Q: The target is a halobacterial output domain-containing protein from Natrialbaceae: MNERTTTNSPGCGFGQRVQYDRDDNEPPSIAVATALATYHGEDVTDSSVRLYDHIDPEALDSLFVHTYQGGTRSNGTVIFDVGEVTVTVRPETVEVAE

The starting nanobody, numbered sequentially along the chain, is: QVQLVESGGALVQPGGSLRLSCAASGFTFSYSIMSWYRQAPGKEREWVAAILVSSGIISYEDSVKGRFTISRDDARNTVYLQMNSLKPEDTAVYYCARREVLYPDEFLYWGQGTQVTVSS

Co-folded model of the target and the binder:
Amino acid sequence: MNERTTTNSPGCGFGQRVQYDRDDNEPPSIAVATALATYHGEDVTDSSVRLYDHIDPEALDSLFVHTYQGGTRSNGTVIFDVGEVTVTVRPETVEVAE
Amino acid sequence: QVQLVESGGALVQPGGSLRLSCAASGFTFSYSIMSWYRQAPGKEREWVAAILVSSGIISYEDSVKGRFTISRDDARNTVYLQMNSLKPEDTAVYYCARREVLYPDEFLYWGQGTQVTVSS
Repeated sequence: MNERTTTNSPGCGFGQRVQYDRDDNEPPSIAVATALATYHGEDVTDSSVRLYDHIDPEALDSLFVHTYQGGTRSNGTVIFDVGEVTVTVRPETVEVAE
Repeated sequence: QVQLVESGGALVQPGGSLRLSCAASGFTFSYSIMSWYRQAPGKEREWVAAILVSSGIISYEDSVKGRFTISRDDARNTVYLQMNSLKPEDTAVYYCARREVLYPDEFLYWGQGTQVTVSS
């Protein structure tokens, strides 16, 4: 299996924590899968993370669509658990922490 | 329906360069992991490089790091493999492959392949 370089957010406090910055064009579900892979030390291109076991990815993506017909960003937050970690999804970031 | 069409394979001398292309259609490009694999005569197909289309996260097999570069053009739904400093050991049929990020248990979809031959 191929080794990869992963990007973790700097500036986290103590404990295992990942902060992933999402590009406007990246679906939130993909950003979550990437953040979880990073948290587990996996390459997302070869990750076995199964987001659909924990949350509906299409539903998650629909909550963060710029849907107000002028492209206005939402300030919503979605929080859910994946095993022993908590995933927090904001309009431009995903955080994964215990 | 998924279609992956590779092109750009050729005969080149050692030390030469080639750029392979993979035109993709029939799926949402931004939800994809796009990969290059290769198969030398008498060998198993082996992974070469991958890119997560949405964010541009890239990984490479060790023997090609620093020589090969994977990239994509989102407007054209196309993935590229720039191959520099080619060696005879790089001789193979190169395949483009696609997998959905969110469904890691699905089979890869394959293109038809393009032949790269590196010899004097």

A: All structures and binding changes here are computed predictions, not measurements.

Q: How does Ser54Ala/Asp105Glu stack up against the starting design?

A: Ahead in predicted binding, so it becomes the parent. In CDR2, either residue at 54 only grazes the target. In CDR3, Asp105 has a salt bridge to target Arg50, whereas the longer glutamate lies against target Tyr52 and hydrogen-bonds to it. That exchange may help, though neither change is tested alone.

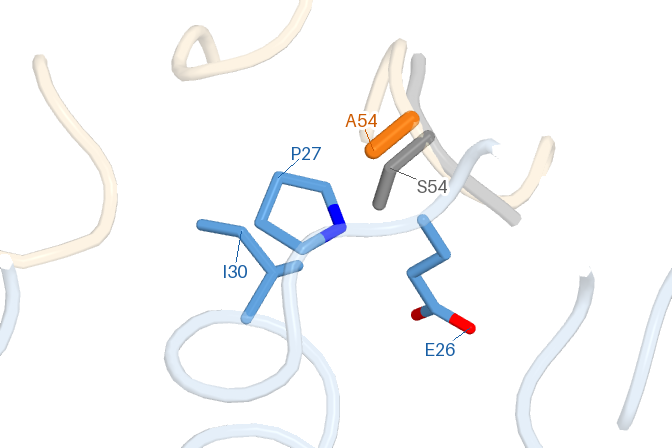
Ser54Ala near target Glu26, Pro27 and Ile30, with the old side chain gray, the new one orange and the target blue. Here and below, any dashes link polar atoms that lie close in one sampled model; the text goes by what most predictions agree on, which may be fewer bonds.

Q: Would skipping Ser55Gly/Pro104Asp mean missing a better binder?

A: No, predicted binding falls sharply, and no reliable pose emerges. In the parent, Ser55 in CDR2 hardly meets the target, while Pro104 in CDR3 rests on target Ser48 and Arg50. Both changes could make their loops floppier.

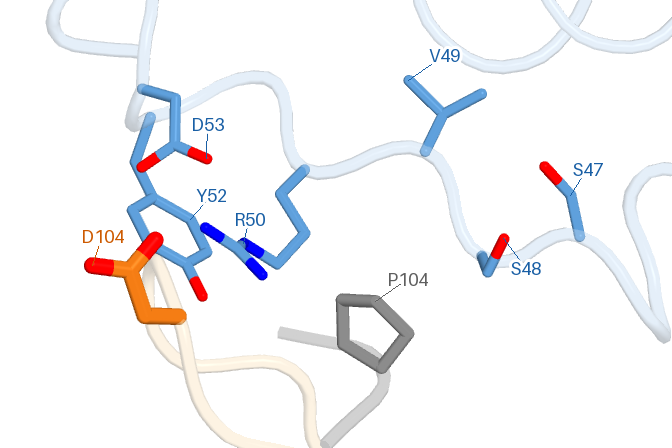
Pro104Asp laid onto the parent's pose, near target Ser48 and Arg50.

Q: Is Tyr31Phe/Tyr103Ile deleterious to binding?

A: Yes, severely in the prediction, which leaves the pose uncertain. Phenylalanine lacks the hydroxyl with which CDR1's Tyr31 probably hydrogen-bonds to target Asp61, and isoleucine removes the CDR3 ring lying against target Tyr52.

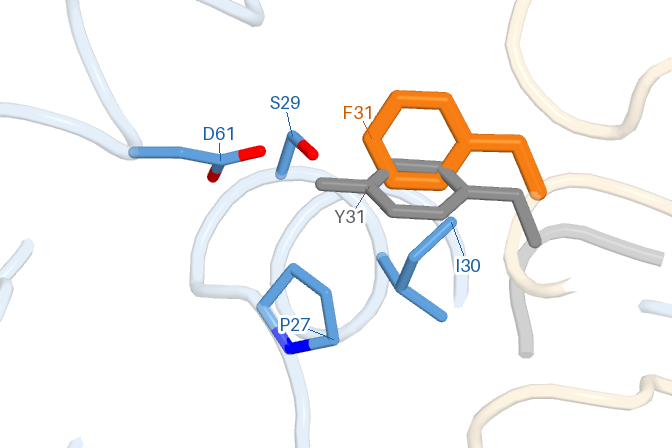
Tyr31Phe near target Pro27, Ile30 and Asp61.

Q: How does Gly56Tyr/Pro104Ile compare with the parent?

A: Far behind in modelled binding, with no dependable placement. Gly56 in CDR2 has no lasting target contact, while Pro104 meets target Arg50. Glycine and proline both shape turns, so replacing them may distort the loops.

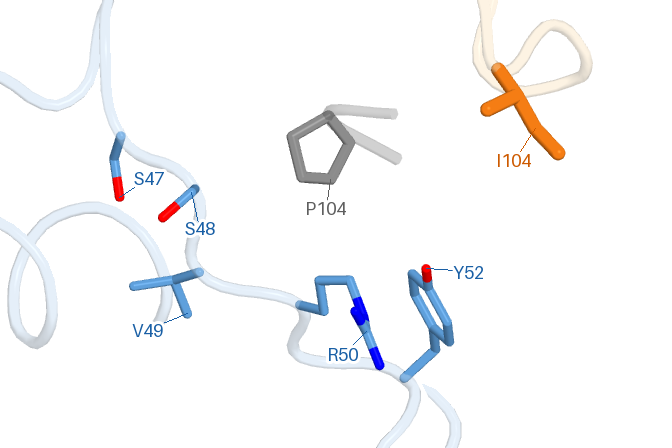
Pro104Ile laid onto the parent's pose, near target Ser48 and Arg50.

Q: If I drop Ser59Asp/Leu102Ile, do I lose a better binder?

A: No, expected binding is much weaker, and the pose is unresolved. Ser59 in CDR2 hydrogen-bonds to target Asp43 and Thr45, so aspartate would bring like charges together. Isoleucine branches nearer the backbone and may fit poorly where CDR3's Leu102 meets target Ser29, Ile30 and Pro57.

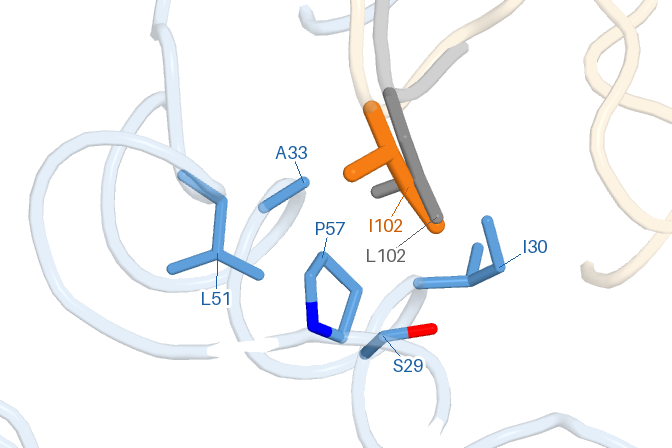
Leu102Ile near target Ser29, Ile30 and Pro57.

Q: Does Ser55Gln/Glu105Thr harm binding?

A: Yes, the predicted loss is large, with no trustworthy pose. Threonine is probably too short to keep Glu105's hydrogen bond to target Tyr52, and glutamine adds bulk where Ser55 just brushes target Tyr20 and Glu26.

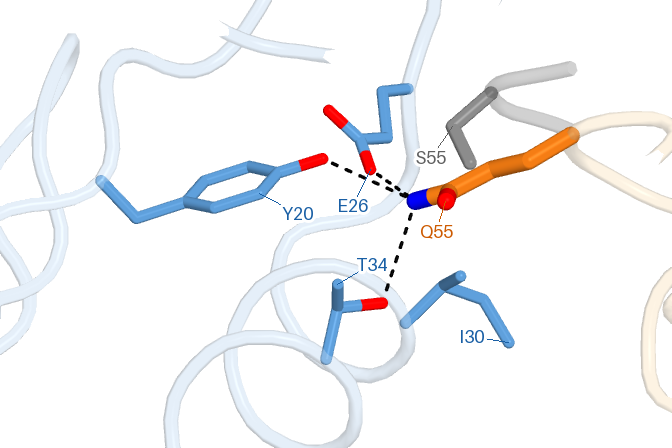
Ser55Gln near target Tyr20 and Glu26.

Q: Where does Leu102Phe/Leu108Arg stand against the parent?

A: Ahead in predicted binding, and both changes carry forward. Phe102 keeps leucine's contacts, extends to target Ala33, Leu51 and Tyr52, and forms backbone-to-backbone hydrogen bonds with the latter two. The ring plausibly fills this largely nonpolar patch better. Position 108 in CDR3 has no steady contact either way, but could act indirectly.

Elsewhere, binder Tyr31 shifts from target Pro27 to Glu58, binder Ala54 gains contact with target Ile30 as binder Val101 loses it, and Glu105 gives up its hydrogen bond to the target.

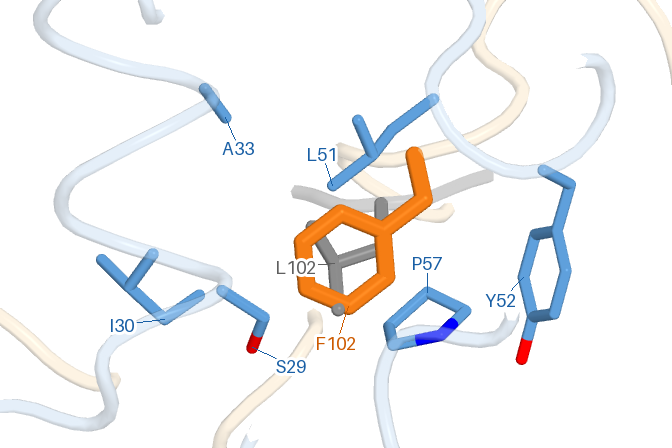
Leu102Phe near target Ile30, Ala33, Leu51 and Tyr52.

Q: Would leaving out Thr28Asn/Tyr103Glu mean missing a better binder?

A: Yes, it is predicted to bind better and becomes the parent. Binder Tyr103 hydrogen-bonds to target Arg50; glutamate makes that a salt bridge while still touching target Tyr52. Charge pairing is a likely benefit, though not isolated. In CDR1, Asn28 grazes target Glu58 where threonine has no steady contact, and Tyr31 leaves target Ile30.

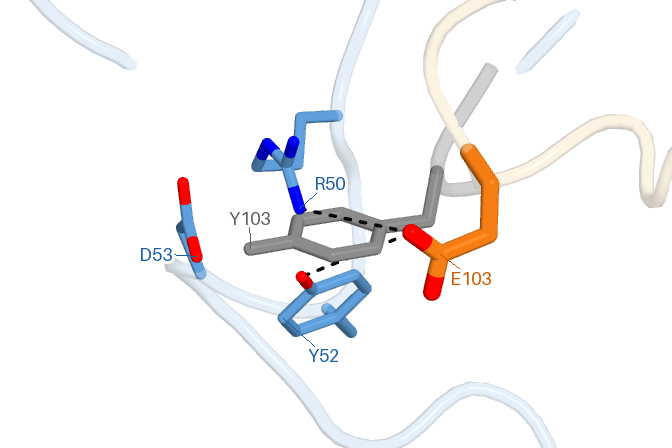
Tyr103Glu near target Arg50 and Tyr52.

Q: Is Ile57Phe/Pro104Trp deleterious?

A: Yes, computed binding drops steeply, without a convincing pose. Ile57 in CDR2 sits against target Val44, and Pro104 in CDR3 against target Arg50. Large aromatic rings may not fit these spots.

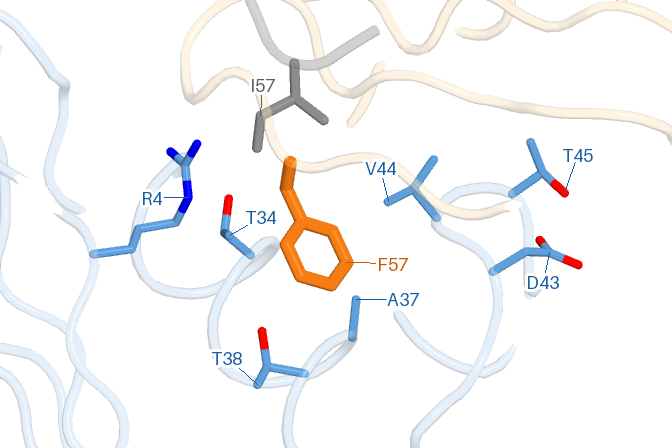
Ile57Phe near target Asp43, Val44 and Thr45.

Q: How does Ile33Asn/Phe107Gln stack up?

A: Far behind the parent in the prediction, and its placement is unclear. Ile33 in CDR1 leans on target Thr45, a contact polar asparagine may serve poorly. Phe107 only skims target Arg50, but might support CDR3's shape.

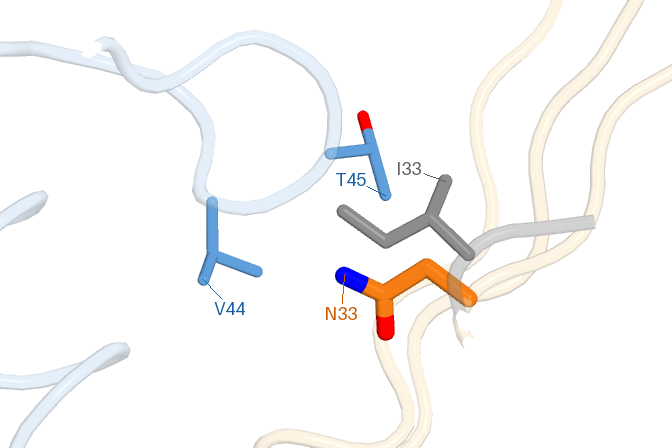
Ile33Asn laid onto the parent's pose, near target Val44 and Thr45.

Q: Would dropping Ser55Pro/Phe102Val cost me a better binder?

A: No, predicted binding is far weaker, with no settled pose. Valine likely cannot span the patch Phe102 covers, from target Ala33 to Pro57. Proline may also strain CDR2 at the interface's edge.

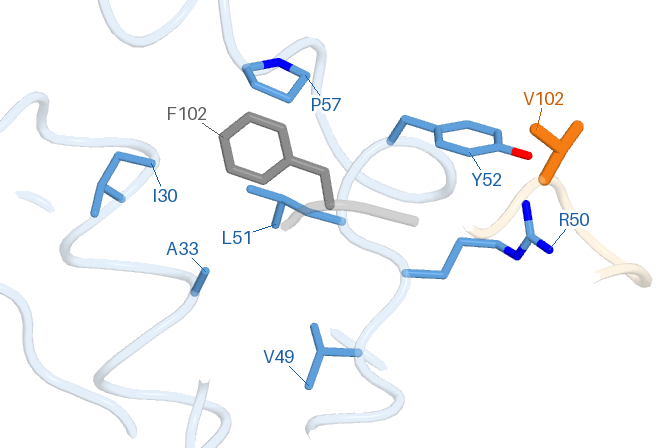
Phe102Val laid onto the parent's pose, near target Ala33, Leu51 and Pro57.

Q: Does Ser55Trp/Glu103Ala hurt binding?

A: Yes, greatly in the model. Trp55 gains contact with target Asp23, Asn25 and Glu26, but Ala103, though still against target Tyr52, cannot form the salt bridge. Binder Phe102 also loses target Ala33 while gaining a backbone hydrogen bond to target Tyr52. Added contact on a polar rim apparently does not offset the losses.

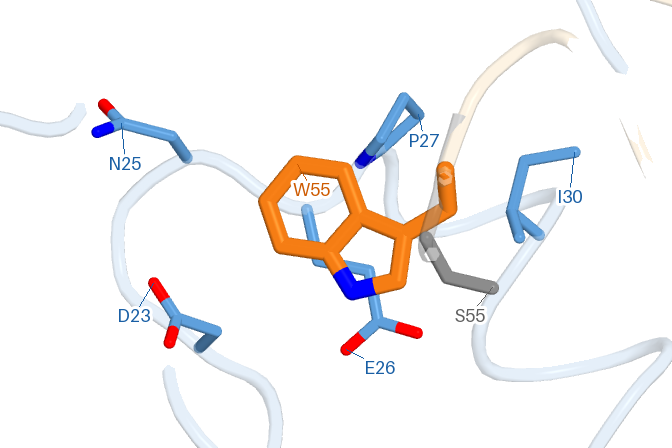
Ser55Trp near target Asp23, Asn25 and Glu26.

Q: How does Phe102Leu/Glu105Thr fare against the parent?

A: Far behind in expected binding. Leucine loses target Ala33 and Leu51, including the backbone hydrogen bond, and binder Glu103 loses its salt bridge. Threonine removes a negative charge near target Asp46, and binder Tyr31 and Val101 return to target Ile30, but these seem insufficient compensation.

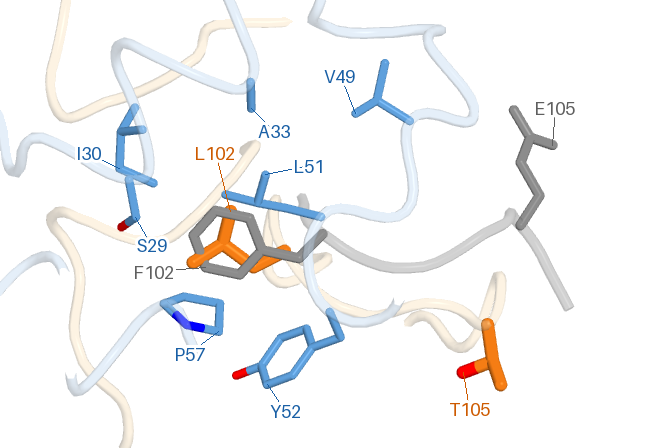
Phe102Leu/Glu105Thr with target Ala33, Leu51 and Tyr52.

Q: If I set aside Asn28Thr/Phe102Leu, am I missing a better binder?

A: No, predicted binding declines heavily. Thr28 gives up a faint touch on target Glu58. Leu102 reaches target Leu51 here, yet lacks the backbone hydrogen bond and the contact with target Ala33. Binder Glu103 again loses its salt bridge, suggesting that phenylalanine helps position its neighbour.

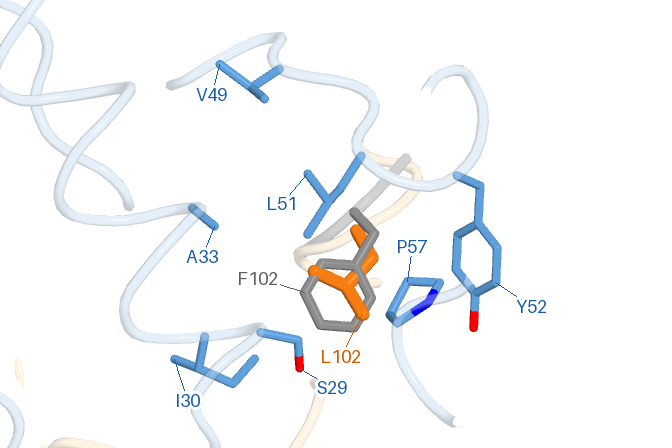
Phe102Leu near target Ala33, Leu51 and Pro57.

Q: Is Ile57Gln/Ser59Tyr deleterious?

A: Yes, modelled binding is weaker. Gln57 and binder Leu52 lose target Val44, Tyr59 rests on target Thr45 without serine's hydrogen bond, and binder Phe102 leaves target Ala33. New contacts, including a hydrogen bond from binder Arg99 to the backbone of target Val44, apparently fall short of replacing these.

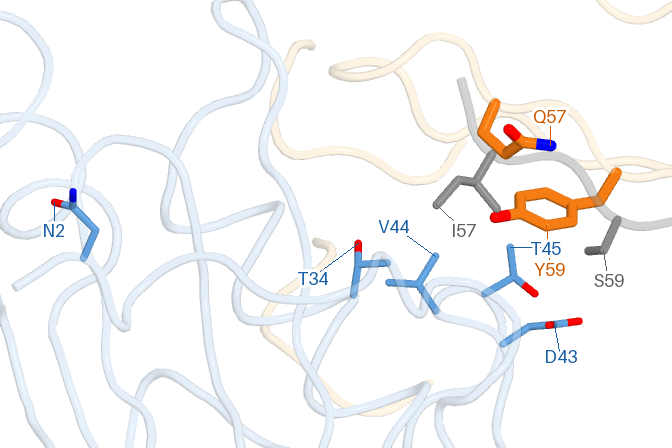
Ile57Gln/Ser59Tyr near target Asp43, Val44 and Thr45.

Q: How does Ile33His/Phe102Lys compare?

A: Far behind the parent in predicted binding, with no reliable pose. Lysine would put a charge into Phe102's mostly nonpolar site, and histidine a polar ring where Ile33 meets target Thr45. Either could be costly.

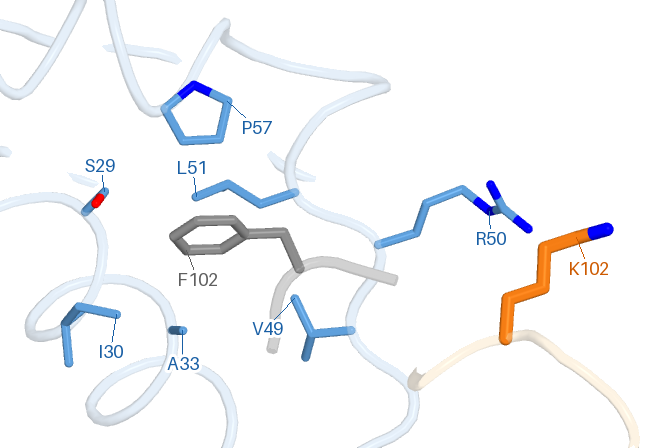
Phe102Lys laid onto the parent's pose, near target Ile30, Ala33 and Leu51.

Q: Would omitting Phe102Leu/Glu103Arg lose me a better binder?

A: No, computed binding declines. Leu102 lacks the backbone hydrogen bond and the contact with target Ala33, and positive Arg103 cannot form a salt bridge with target Arg50. Binder Glu105 takes over that bridge, perhaps explaining why the loss is milder than in the other Phe102Leu variants.

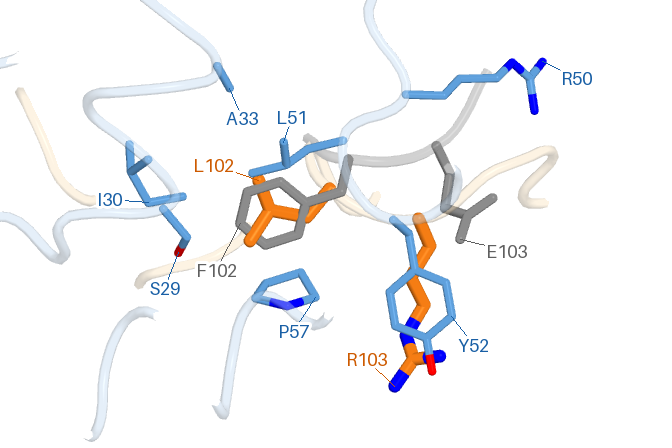
Phe102Leu/Glu103Arg near target Ala33, Arg50 and Tyr52.

Q: Is Tyr31His/Arg99Tyr harmful to binding?

A: Yes, markedly in the prediction, and the pose is in doubt. The parent's Tyr31 hydrogen-bonds to target Asp61, and its Arg99, in CDR3, to the backbone of target Thr45 and Ser47. The replacements probably lack the reach or geometry for those bonds.

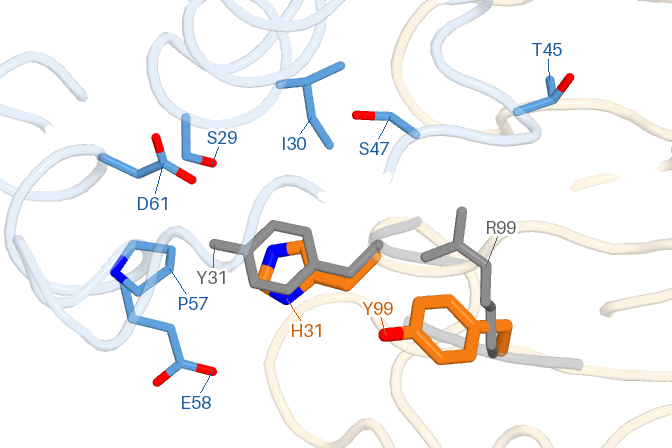
Tyr31His/Arg99Tyr laid onto the parent's pose, near target Thr45, Ser47 and Asp61.

Q: Where does Leu52Tyr/Phe102Met stand?

A: Far behind the parent in expected binding, with no clear placement. Tyrosine may crowd the space where CDR2's Leu52 meets target Ile30 and Val44. Methionine is nonpolar, but lacks Phe102's flat, rigid ring.

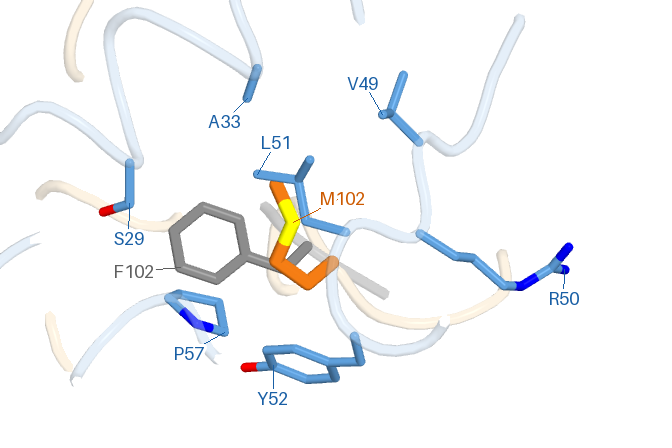
Phe102Met near target Ala33, Leu51 and Pro57.

Q: Which design is best overall?

A: The one carrying Thr28Asn/Ser54Ala/Leu102Phe/Tyr103Glu/Asp105Glu/Leu108Arg. It is predicted to bind far better than the start, with moderate confidence in its interface: QVQLVESGGALVQPGGSLRLSCAASGFNFSYSIMSWYRQAPGKEREWVAAILVASGIISYEDSVKGRFTISRDDARNTVYLQMNSLKPEDTAVYYCARREVFEPEEFRYWGQGTQVTVSS

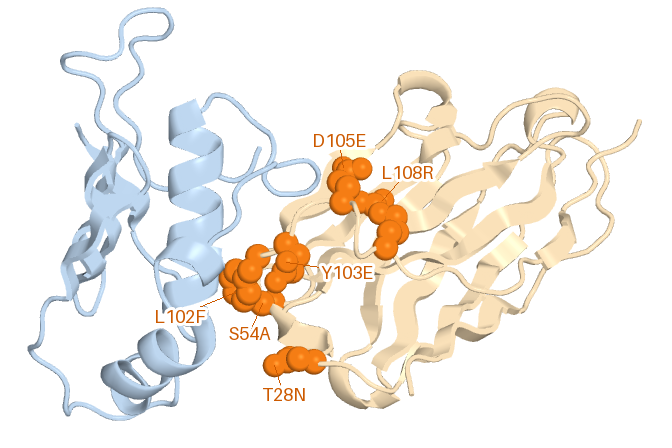
The whole final complex, with the target pale blue, the binder pale orange and side chains that differ from the start as orange spheres.

Q: What does this target want from a binder?

A: In CDR3, the predictions favor phenylalanine at 102 against the target's helical Ile30, Ala33, Leu51 and Pro57, glutamate at 103 to pair with target Arg50, and proline at 104. Along the target's Val44 and Thr45 loop, they favor the binder's aliphatic Ile33, Leu52 and Ile57, with Ser59 and Arg99 supplying hydrogen bonds. Binder Tyr31 adds another to target Asp61.

They disfavor smaller or charged residues at binder position 102, leaving target Arg50 without an acidic partner, and bulky or polar replacements for those aliphatic residues. Because the changes come in pairs, each single-position preference remains an inference.